Substitutions in a minibinder against a DUF7700 domain

A tyrosine stands on a helix near the start of the target, a DUF7700 domain-containing protein from Actinomycetota, offering a broad aromatic ring to a partner. Facing it is a 63-residue helical minibinder. All structures and binding effects described here are computed, and none has been measured.

Target sequence: MDDELEAYRLGRTYAVMPIPMDDSACRAVAAGPVTFLVEDRHLDDEAIVASAEAQGRREEIDEPSGVDDGGPSLHVVGTADGREHLRFDCFDQHPHYHYIRVERRENVVVRIDTHAEGDPRTWALDRVRRRLPEMLEHAGATGLADAVRASASEVAAAVDYVADLMAPPWPGGRPDR

Starting binder sequence: MDFSGLSPEDKEKLRRFLGKMKVFIHQFVLWLYDKGEISAEDAKFLFSASQDFFESLFEDIDR

Co-folded model of the target and the binder:
């Protein structure tokens, strides 16, 4: 493994599943077959260690790295079962998104390059507005993707409301609370 | 290179295009490395050259 080369990788697949959302920090928007949740997230070394411990993978992390990041996260879950399939972490320092492939136990993390894609919040909303079924298929949720296609008007209306929830003023992703 | 004749809007479009180009080139270099077609040393050289090239263009846009 060459760490210098790994810094250039746009995306990686992990067996460590994403840190669970904090329901108390979420605003939910029903969209028929899916539900959108907008979460005010903060990520630090304590959260990373706690998640690794909860998964029985504490030994897979080294000394805390000094992570201190945050911002709004957009979660896409199936309404019927509450299972999360997509997450857009529109963080201040290291924005990225996830394809959450539960059946394969794969957490695919892809960086959002701001030179290439611009503002992460705007980009995430555009992806969901225009590509939600295709992204759900990539996450392995093909039935849910078909259901979203069949409910296009309801989903589009919900995305407009999600856009309002994610609009400024937002805390700016800094953990100064 | 002289970009001073571009509007702010056109400069922003150019930044987005160059950013997408850089990301694509870096993933292609990684793909070649993963396939064993180039060495780690070759990949590092290409990344260094790419960083120099794109940084110079971004600086020229912002000048």
């Amino acid at each position: 493994m060459d760490d210098e080369l790994e810094a250039y990788r746009l995306g990686r697949t992990y067996a460590v599943m994403p840190i669970p959302m904090d329901d108390s920090a979420c605003r939910a928007v029903a969209a028929g077959p899916v539900t959108f949740l907008v979460e005010d997230r903060h990520l630090d070394d304590e959260a990373i260690v706690a998640s690794a411990e909860a998964q029985g993978r504490r030994e897979e992390i080294d000394e805390p790295s000094g992570v201190d990041d945050g911002g709004p996260s957009l979660h896409v879950v199936g309404t019927a079962d509450g299972r999360e399939h997509l997450r857009f972490d529109c963080f201040d320092q290291h924005p990225h998104y996830h394809y959450i492939r539960v059946e394969r136990r794969e957490n695919v993390v892809v960086r959002i390059d701001t030179h290439a894609e611009g503002d992460p919040r705007t980009w995430a909303l555009d992806r969901v507005r225009r590509r939600l079924p295709e992204m759900l298929e990539h996450a392995g949720a093909t039935g849910l993707a078909d259901a979203v296609r069949a409910s296009a008007s309801e989903v589009a209306a919900a995305v407009d409301y999600v856009a309002d929830l994610m609009a400024p003023p937002w805390p700016g992703g800094r953990p100064d609370r | 290179m002289d970009f001073s004749g571009l509007s702010p809007e056109d400069k922003e479009k150019l930044r987005r295009f160059l950013g997408k180009m850089k990301v694509f080139i870096h993933q292609f270099v990684l793909w070649l490395y993963d396939k064993g077609e180039i060495s780690a040393e070759d990949a590092k050289f290409l990344f260094s050259a790419s960083q120099d090239f794109f940084e110079s263009l971004f600086e020229d846009i912002d000048r």

That tyrosine, Tyr8, belongs to a patch of the target that includes Leu5, Leu10 and the charged Asp2, Glu4 and Arg9. A second patch runs from the target's Asp113 through His115, Ala116 and Glu117 to Asp119. The binder's first helix spans both patches, and its second helix lies against the Tyr8 patch. Each candidate makes substitutions in the binder and is compared with the baseline, the best design so far.

The first candidate changes glycine 19 to proline and aspartate 34 to glutamate, both in the first helix. Gly19 grazes the target's His115 and Ala116, while Asp34 forms a salt bridge with its Arg9. The pair is predicted to weaken binding greatly, and no reliable placement of the binder emerges. Proline lacks the backbone hydrogen that a helix needs, making it the likelier culprit, though the longer acid may contribute.

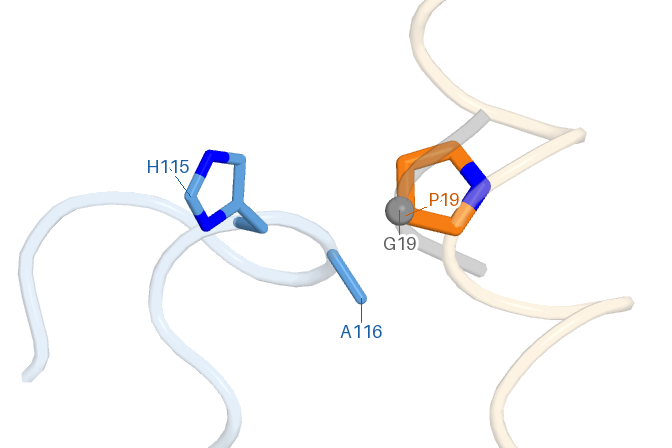
Glycine 19 to proline near the target's His115 and Ala116, with the old side chain gray, the new one orange and target residues blue. Here and below, any dashes link polar atoms that lie close in one sampled model; a bond that most other predictions lack is treated as absent in the text.

Next come arginine 16 to methionine and, in the second helix, lysine 44 to alanine. Arg16 hydrogen bonds to the backbone of the target's His115 and rests against Glu117 and Gly118. Lys44 forms salt bridges with the target's Asp2 and Glu4 and touches Leu5. By the model, this candidate is less likely to bind. Met16 retains only the Glu117 contact, and Ala44 merely brushes the target's Met1 and Leu5. Losing a positive charge beside either acidic region could explain the result.

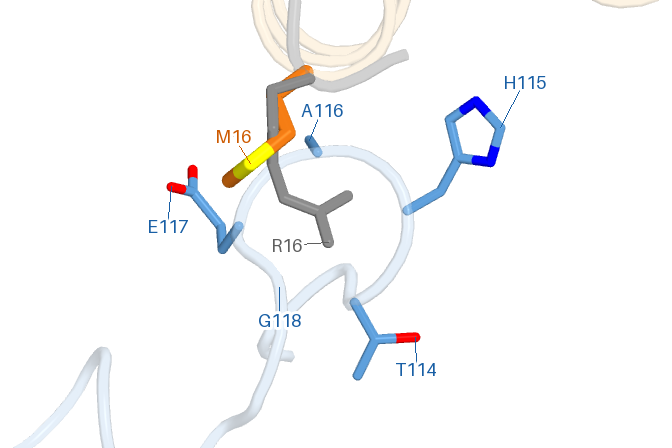
Arginine 16 to methionine beside the target's Thr114 through Gly118.

Arginine 16 to serine is paired with phenylalanine 47 to arginine. Besides Arg16's hold near the target's His115, this involves a second-helix ring lying against the target's Leu5 and Tyr8. Predicted binding weakens sharply. Ser16 hydrogen bonds to the target's Ala116 backbone, Arg47 touches Tyr8 but not Leu5, and the binder's Lys22 gains a salt bridge with the target's Asp113. These new polar contacts apparently cannot offset shortening residue 16, placing a charge in a hydrophobic patch, or both.

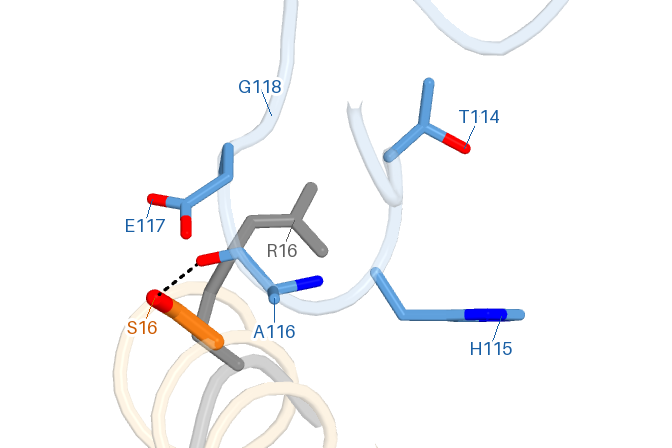
Arginine 16 to serine beside the target's Thr114 through Gly118.

Another candidate changes arginine 15 to lysine and lysine 20 to glutamate in the first helix. Arg15 only skims the target's His115, whereas Lys20 lies against Ala116, hydrogen bonds to its backbone and forms a salt bridge with Glu117. The combination is predicted to weaken binding. Lys15 keeps the faint contact, but Glu20 simply rests on Ala116 without either polar interaction. An acid facing the target's Glu117 is the more plausible cause.

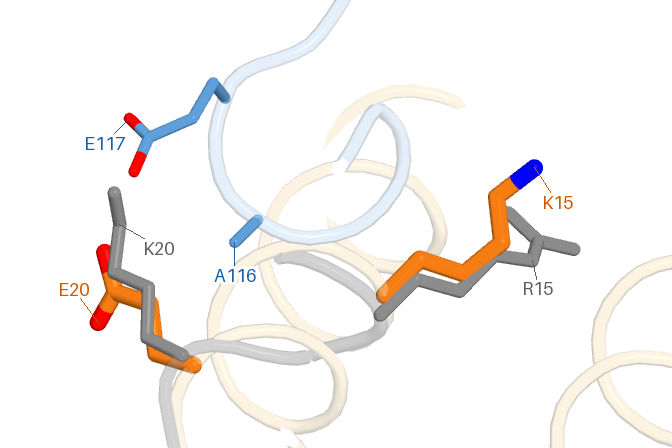
Lysine 20 to glutamate and arginine 15 to lysine, with the target's Ala116 and Glu117.

Tyrosine 33 to glutamine and phenylalanine 47 to histidine alter one residue on each helix. Both original rings touch the target's Leu5, and Phe47 also meets Tyr8. This candidate is far less likely to bind, according to the model, which cannot position it with any certainty. Both replacements are smaller and more polar, so the hydrophobic cover over Leu5 probably suffers.

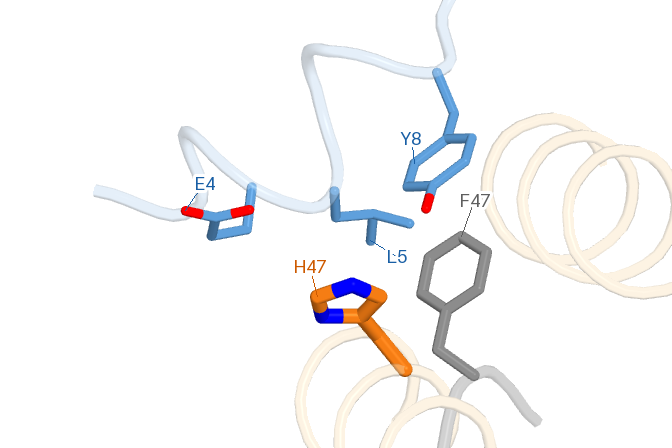
Phenylalanine 47 to histidine near the target's Glu4, Leu5 and Tyr8.

Arginine 16 to methionine returns, now with lysine 20 to glutamine. The original residues hydrogen bond to the target's backbone at His115 and Ala116, respectively, and both contact Glu117. Weaker binding is predicted. Met16 again touches only Glu117, while Gln20 preserves the Ala116 contact and hydrogen bond but cannot form the salt bridge. This suggests that positive charge is useful here, without showing which position matters more.

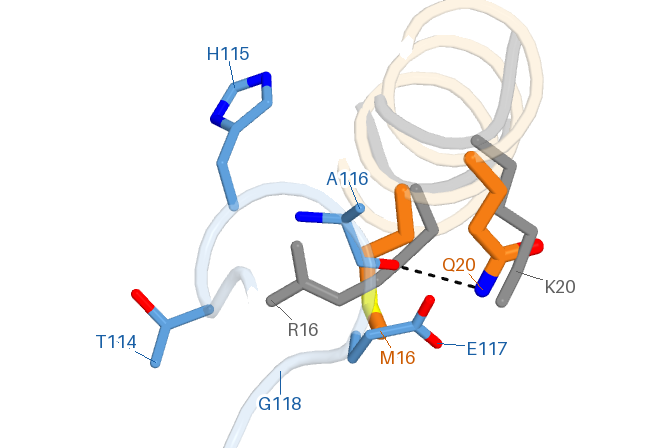
Arginine 16 to methionine and lysine 20 to glutamine beside the target's Thr114 through Gly118.

Aspartate 34 to tryptophan, made alone, replaces the salt-bridge partner of the target's Arg9. The substitution is predicted to weaken binding. Trp34 lies against the target's Met1 and Arg9, but the added surface seems a poor exchange for a complementary charge.

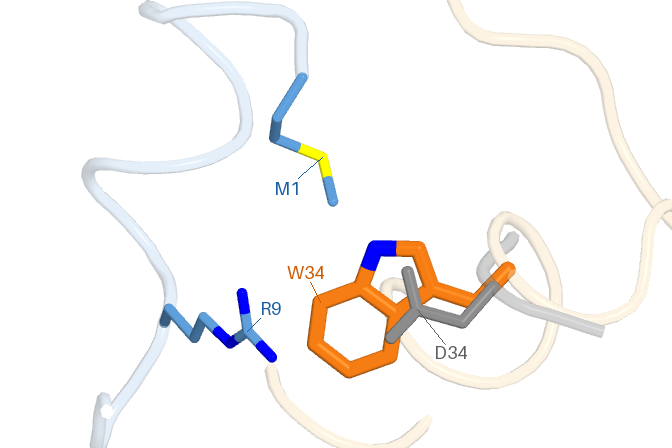
Aspartate 34 to tryptophan with the target's Met1 and Arg9.

Arginine 16 to tyrosine comes with glycine 19 to isoleucine. Arg16 reaches the target's His115 backbone, Glu117 and Gly118, and Gly19 passes close to His115 and Ala116. The model finds binding much less likely and offers no dependable arrangement of the complex. A branched side chain may crowd the space that glycine leaves, and tyrosine lacks arginine's charge, but the effects cannot be separated.

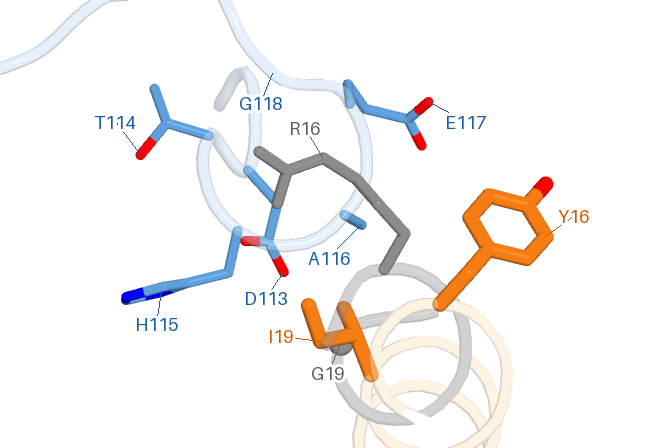
Arginine 16 to tyrosine and glycine 19 to isoleucine beside the target's Asp113 through Gly118.

Glutamine 27 to valine changes a first-helix residue that hydrogen bonds to the backbone of the target's Tyr8 and Leu10 and leans on Leu10. The candidate is less likely to bind, by the model. Val27 makes no lasting contact, and the binder's Leu30 loses touch with the target's Leu5. Valine is short and its side chain cannot hydrogen bond, so the substitution probably removes an anchor that also positions the neighboring turn of helix.

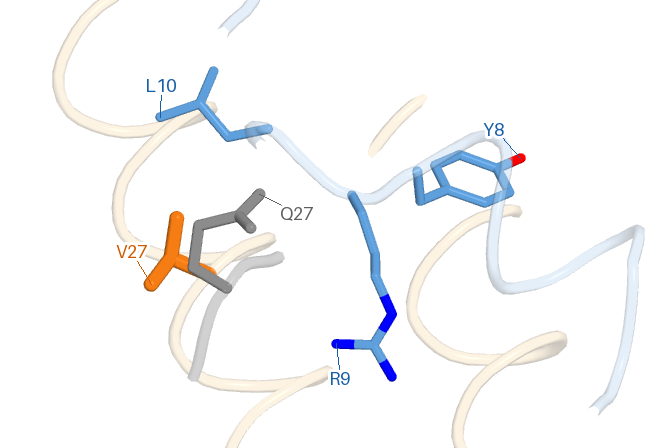
Glutamine 27 to valine with the target's Tyr8, Arg9 and Leu10.

Glycine 19 to leucine is combined with histidine 26 to tyrosine. Gly19 lightly meets the target's His115 and Ala116, and His26 sits against its Tyr8. Together they are predicted to weaken binding. Leu19 makes fuller contact with His115 and Ala116, and Tyr26 still meets Tyr8. However, the binder's Lys20 loses its hydrogen bond to Ala116, and its Val23 loses contact with the target's Asp113. The extra bulk may push the helix away, so gaining contact at one position can cost contacts nearby.

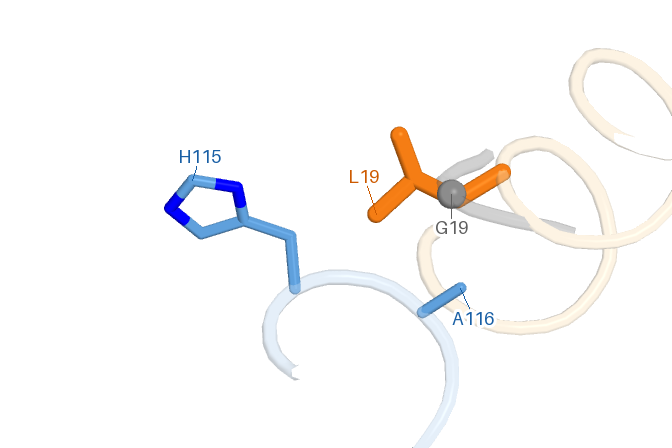
Glycine 19 to leucine with the target's His115 and Ala116.

Arginine 16 to alanine and leucine 30 to serine act on both patches. Arg16 lies along the target's His115, Glu117 and Gly118, while Leu30 nestles among its Leu5, Tyr8 and Arg9. Predicted binding falls steeply, leaving the binder without a trustworthy position. Shortening both side chains probably loosens the first helix at two separate points.

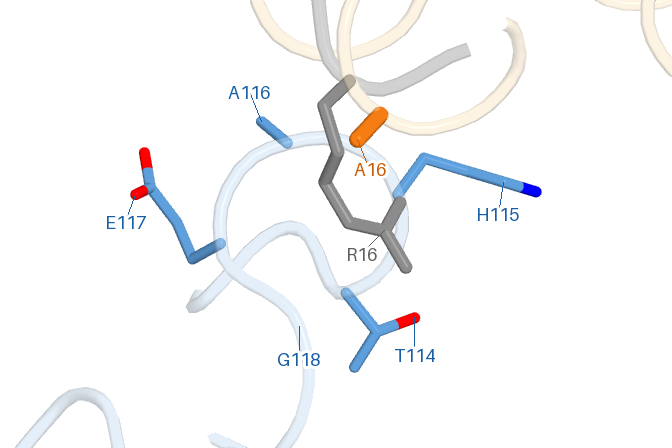
Arginine 16 to alanine beside the target's Thr114 through Gly118.

In the second helix, alanine 43 to arginine accompanies phenylalanine 47 to leucine. Both original residues touch the target's Leu5, and Phe47 also touches Tyr8. The model rates this candidate far less likely to bind and settles on no convincing complex. A long, charged arginine may not fit where alanine meets Leu5, although leucine's branched shape could also be responsible.

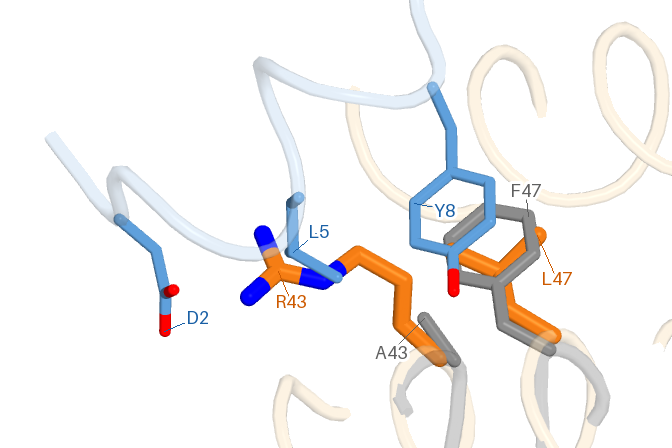
Phenylalanine 47 to leucine and alanine 43 to arginine, laid onto the baseline's pose, with the target's Asp2, Leu5 and Tyr8.

Lysine 22 to arginine, in the first helix, is paired with glutamate 55 to methionine, in the second. Neither original residue contacts the target consistently. The pair is predicted to strengthen binding, and both substitutions enter the baseline. Arg22 forms a salt bridge with the target's Asp113 and a hydrogen bond to His115, while Met55 makes no persistent contact. Arginine's broad charged tip can engage neighboring partners at once, which probably explains the gain, though an indirect contribution from Met55 remains possible.

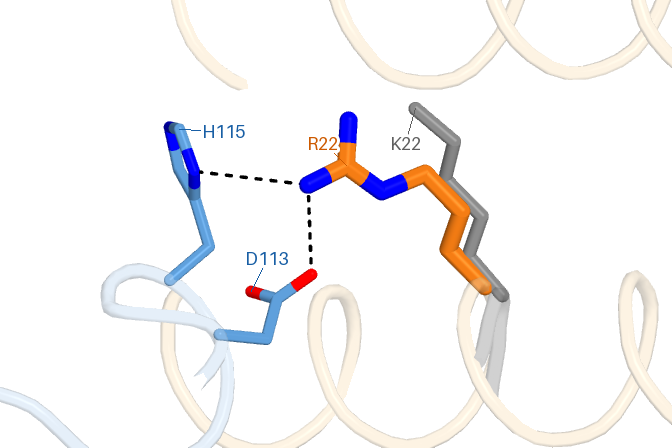
Lysine 22 to arginine with the target's Asp113 and His115.

Phenylalanine 58 to tyrosine adds a hydroxyl to a second-helix ring that, in the new baseline, rests against the target's His115. By the model, binding becomes less likely. Tyr58 keeps that contact, but the binder's Arg22 loses its hydrogen bond to His115. The hydroxyl may disturb how these side chains fit around the histidine.

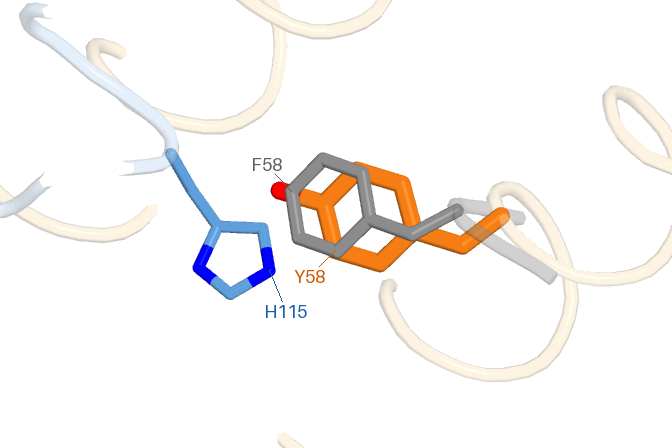
Phenylalanine 58 to tyrosine with the target's His115.

Phenylalanine 47 to methionine changes the ring lying against the target's Leu5 and Tyr8. This substitution is predicted to strengthen binding and joins Arg22 and Met55 in the baseline. Met47 touches Tyr8 but no longer Leu5, so the contacts alone do not explain the gain. A flexible, unbranched hydrophobic chain may fit better here. Arginine, histidine and leucine at this position all came with other substitutions, so their individual effects remain unknown.

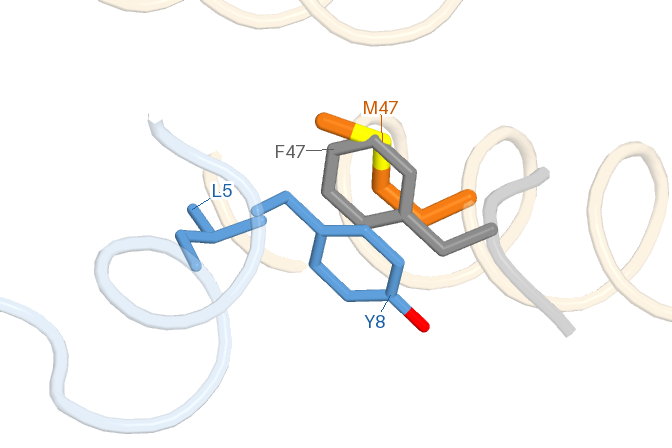
Phenylalanine 47 to methionine with the target's Leu5 and Tyr8.

Tyrosine 33 to glutamine now appears with lysine 44 to glutamate. Tyr33 touches the target's Leu5, while Lys44 forms a salt bridge with its Asp2 and lies against Glu4 and Leu5. A large loss of binding is predicted, with no credible binding arrangement. Glutamate would probably be repelled by Asp2 and Glu4, and glutamine would cover Leu5 less well. Either or both could be responsible.

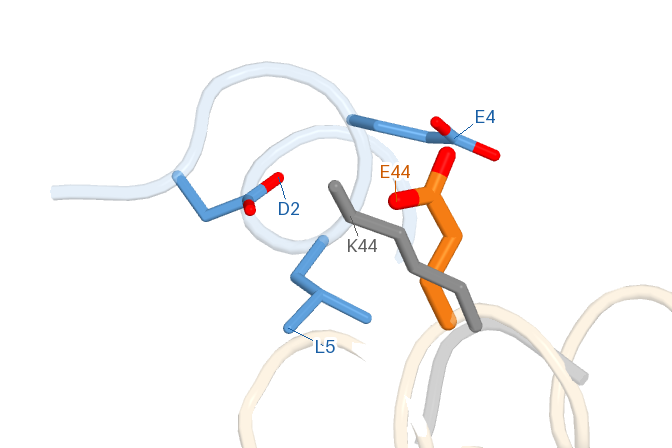
Lysine 44 to glutamate, laid onto the baseline's pose, with the target's Asp2, Glu4 and Leu5.

Arginine 22 to glutamate reverses the charge of the residue that engages the target's Asp113 and His115. The model makes this candidate less likely to bind. Glu22 holds no stable contact, and although the binder's Arg16 gains hydrogen bonds to the target's backbone at Thr114 and His115, they apparently do not compensate. Because Met55 is still present, the result supports a contribution from Arg22 itself.

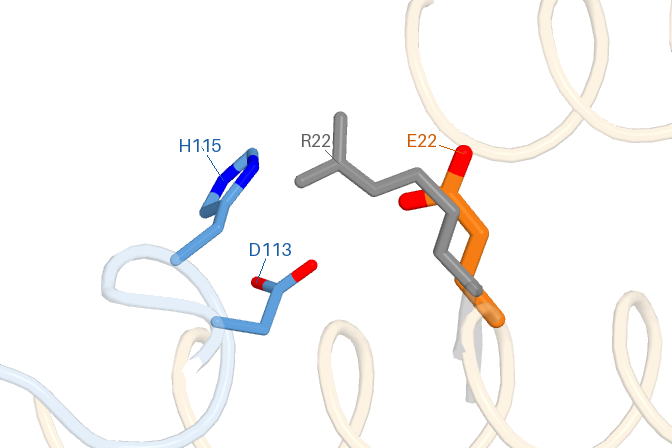
Arginine 22 to glutamate with the target's Asp113 and His115.

The best design overall carries lysine 22 to arginine, phenylalanine 47 to methionine and glutamate 55 to methionine. It is predicted to bind far better than the starting design, and the model is confident of its interface.

Final binder sequence: MDFSGLSPEDKEKLRRFLGKMRVFIHQFVLWLYDKGEISAEDAKFLMSASQDFFMSLFEDIDR

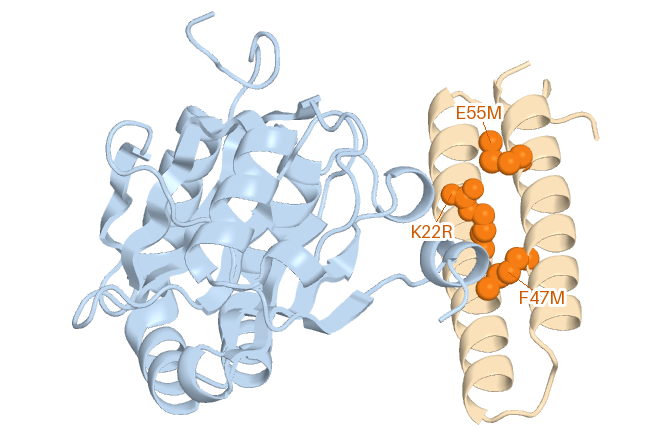
The whole final complex, with the target pale blue, the binder pale orange and side chains that differ from the start as orange spheres.

Around the target's Leu5, Tyr8 and Leu10, the predictions favor a close, largely hydrophobic fit from the binder's Val23, His26, Leu30, Tyr33, Ala43 and Met47, with Gln27 hydrogen bonding to the backbone. At the edges of this patch they favor complementary charges: binder Asp34 for target Arg9, and binder Lys44 for target Asp2. At the other patch they favor positive side chains, with binder Arg22 engaging target Asp113 and His115, and binder Arg16 and Lys20 beside target Glu117. Binder Phe58 supplies a plain aromatic ring against His115.

The clearest things to avoid, from single substitutions, are an acid at binder position 22, trading the polar contacts at 27 or 34 for hydrophobic side chains, and a hydroxyl on the ring at 58. Less certainly, because the evidence comes from pairs, the predictions disfavor proline or bulk at 19, losing positive charge at 16, 20 or 44, and polar replacements among the residues that cover the target's Leu5.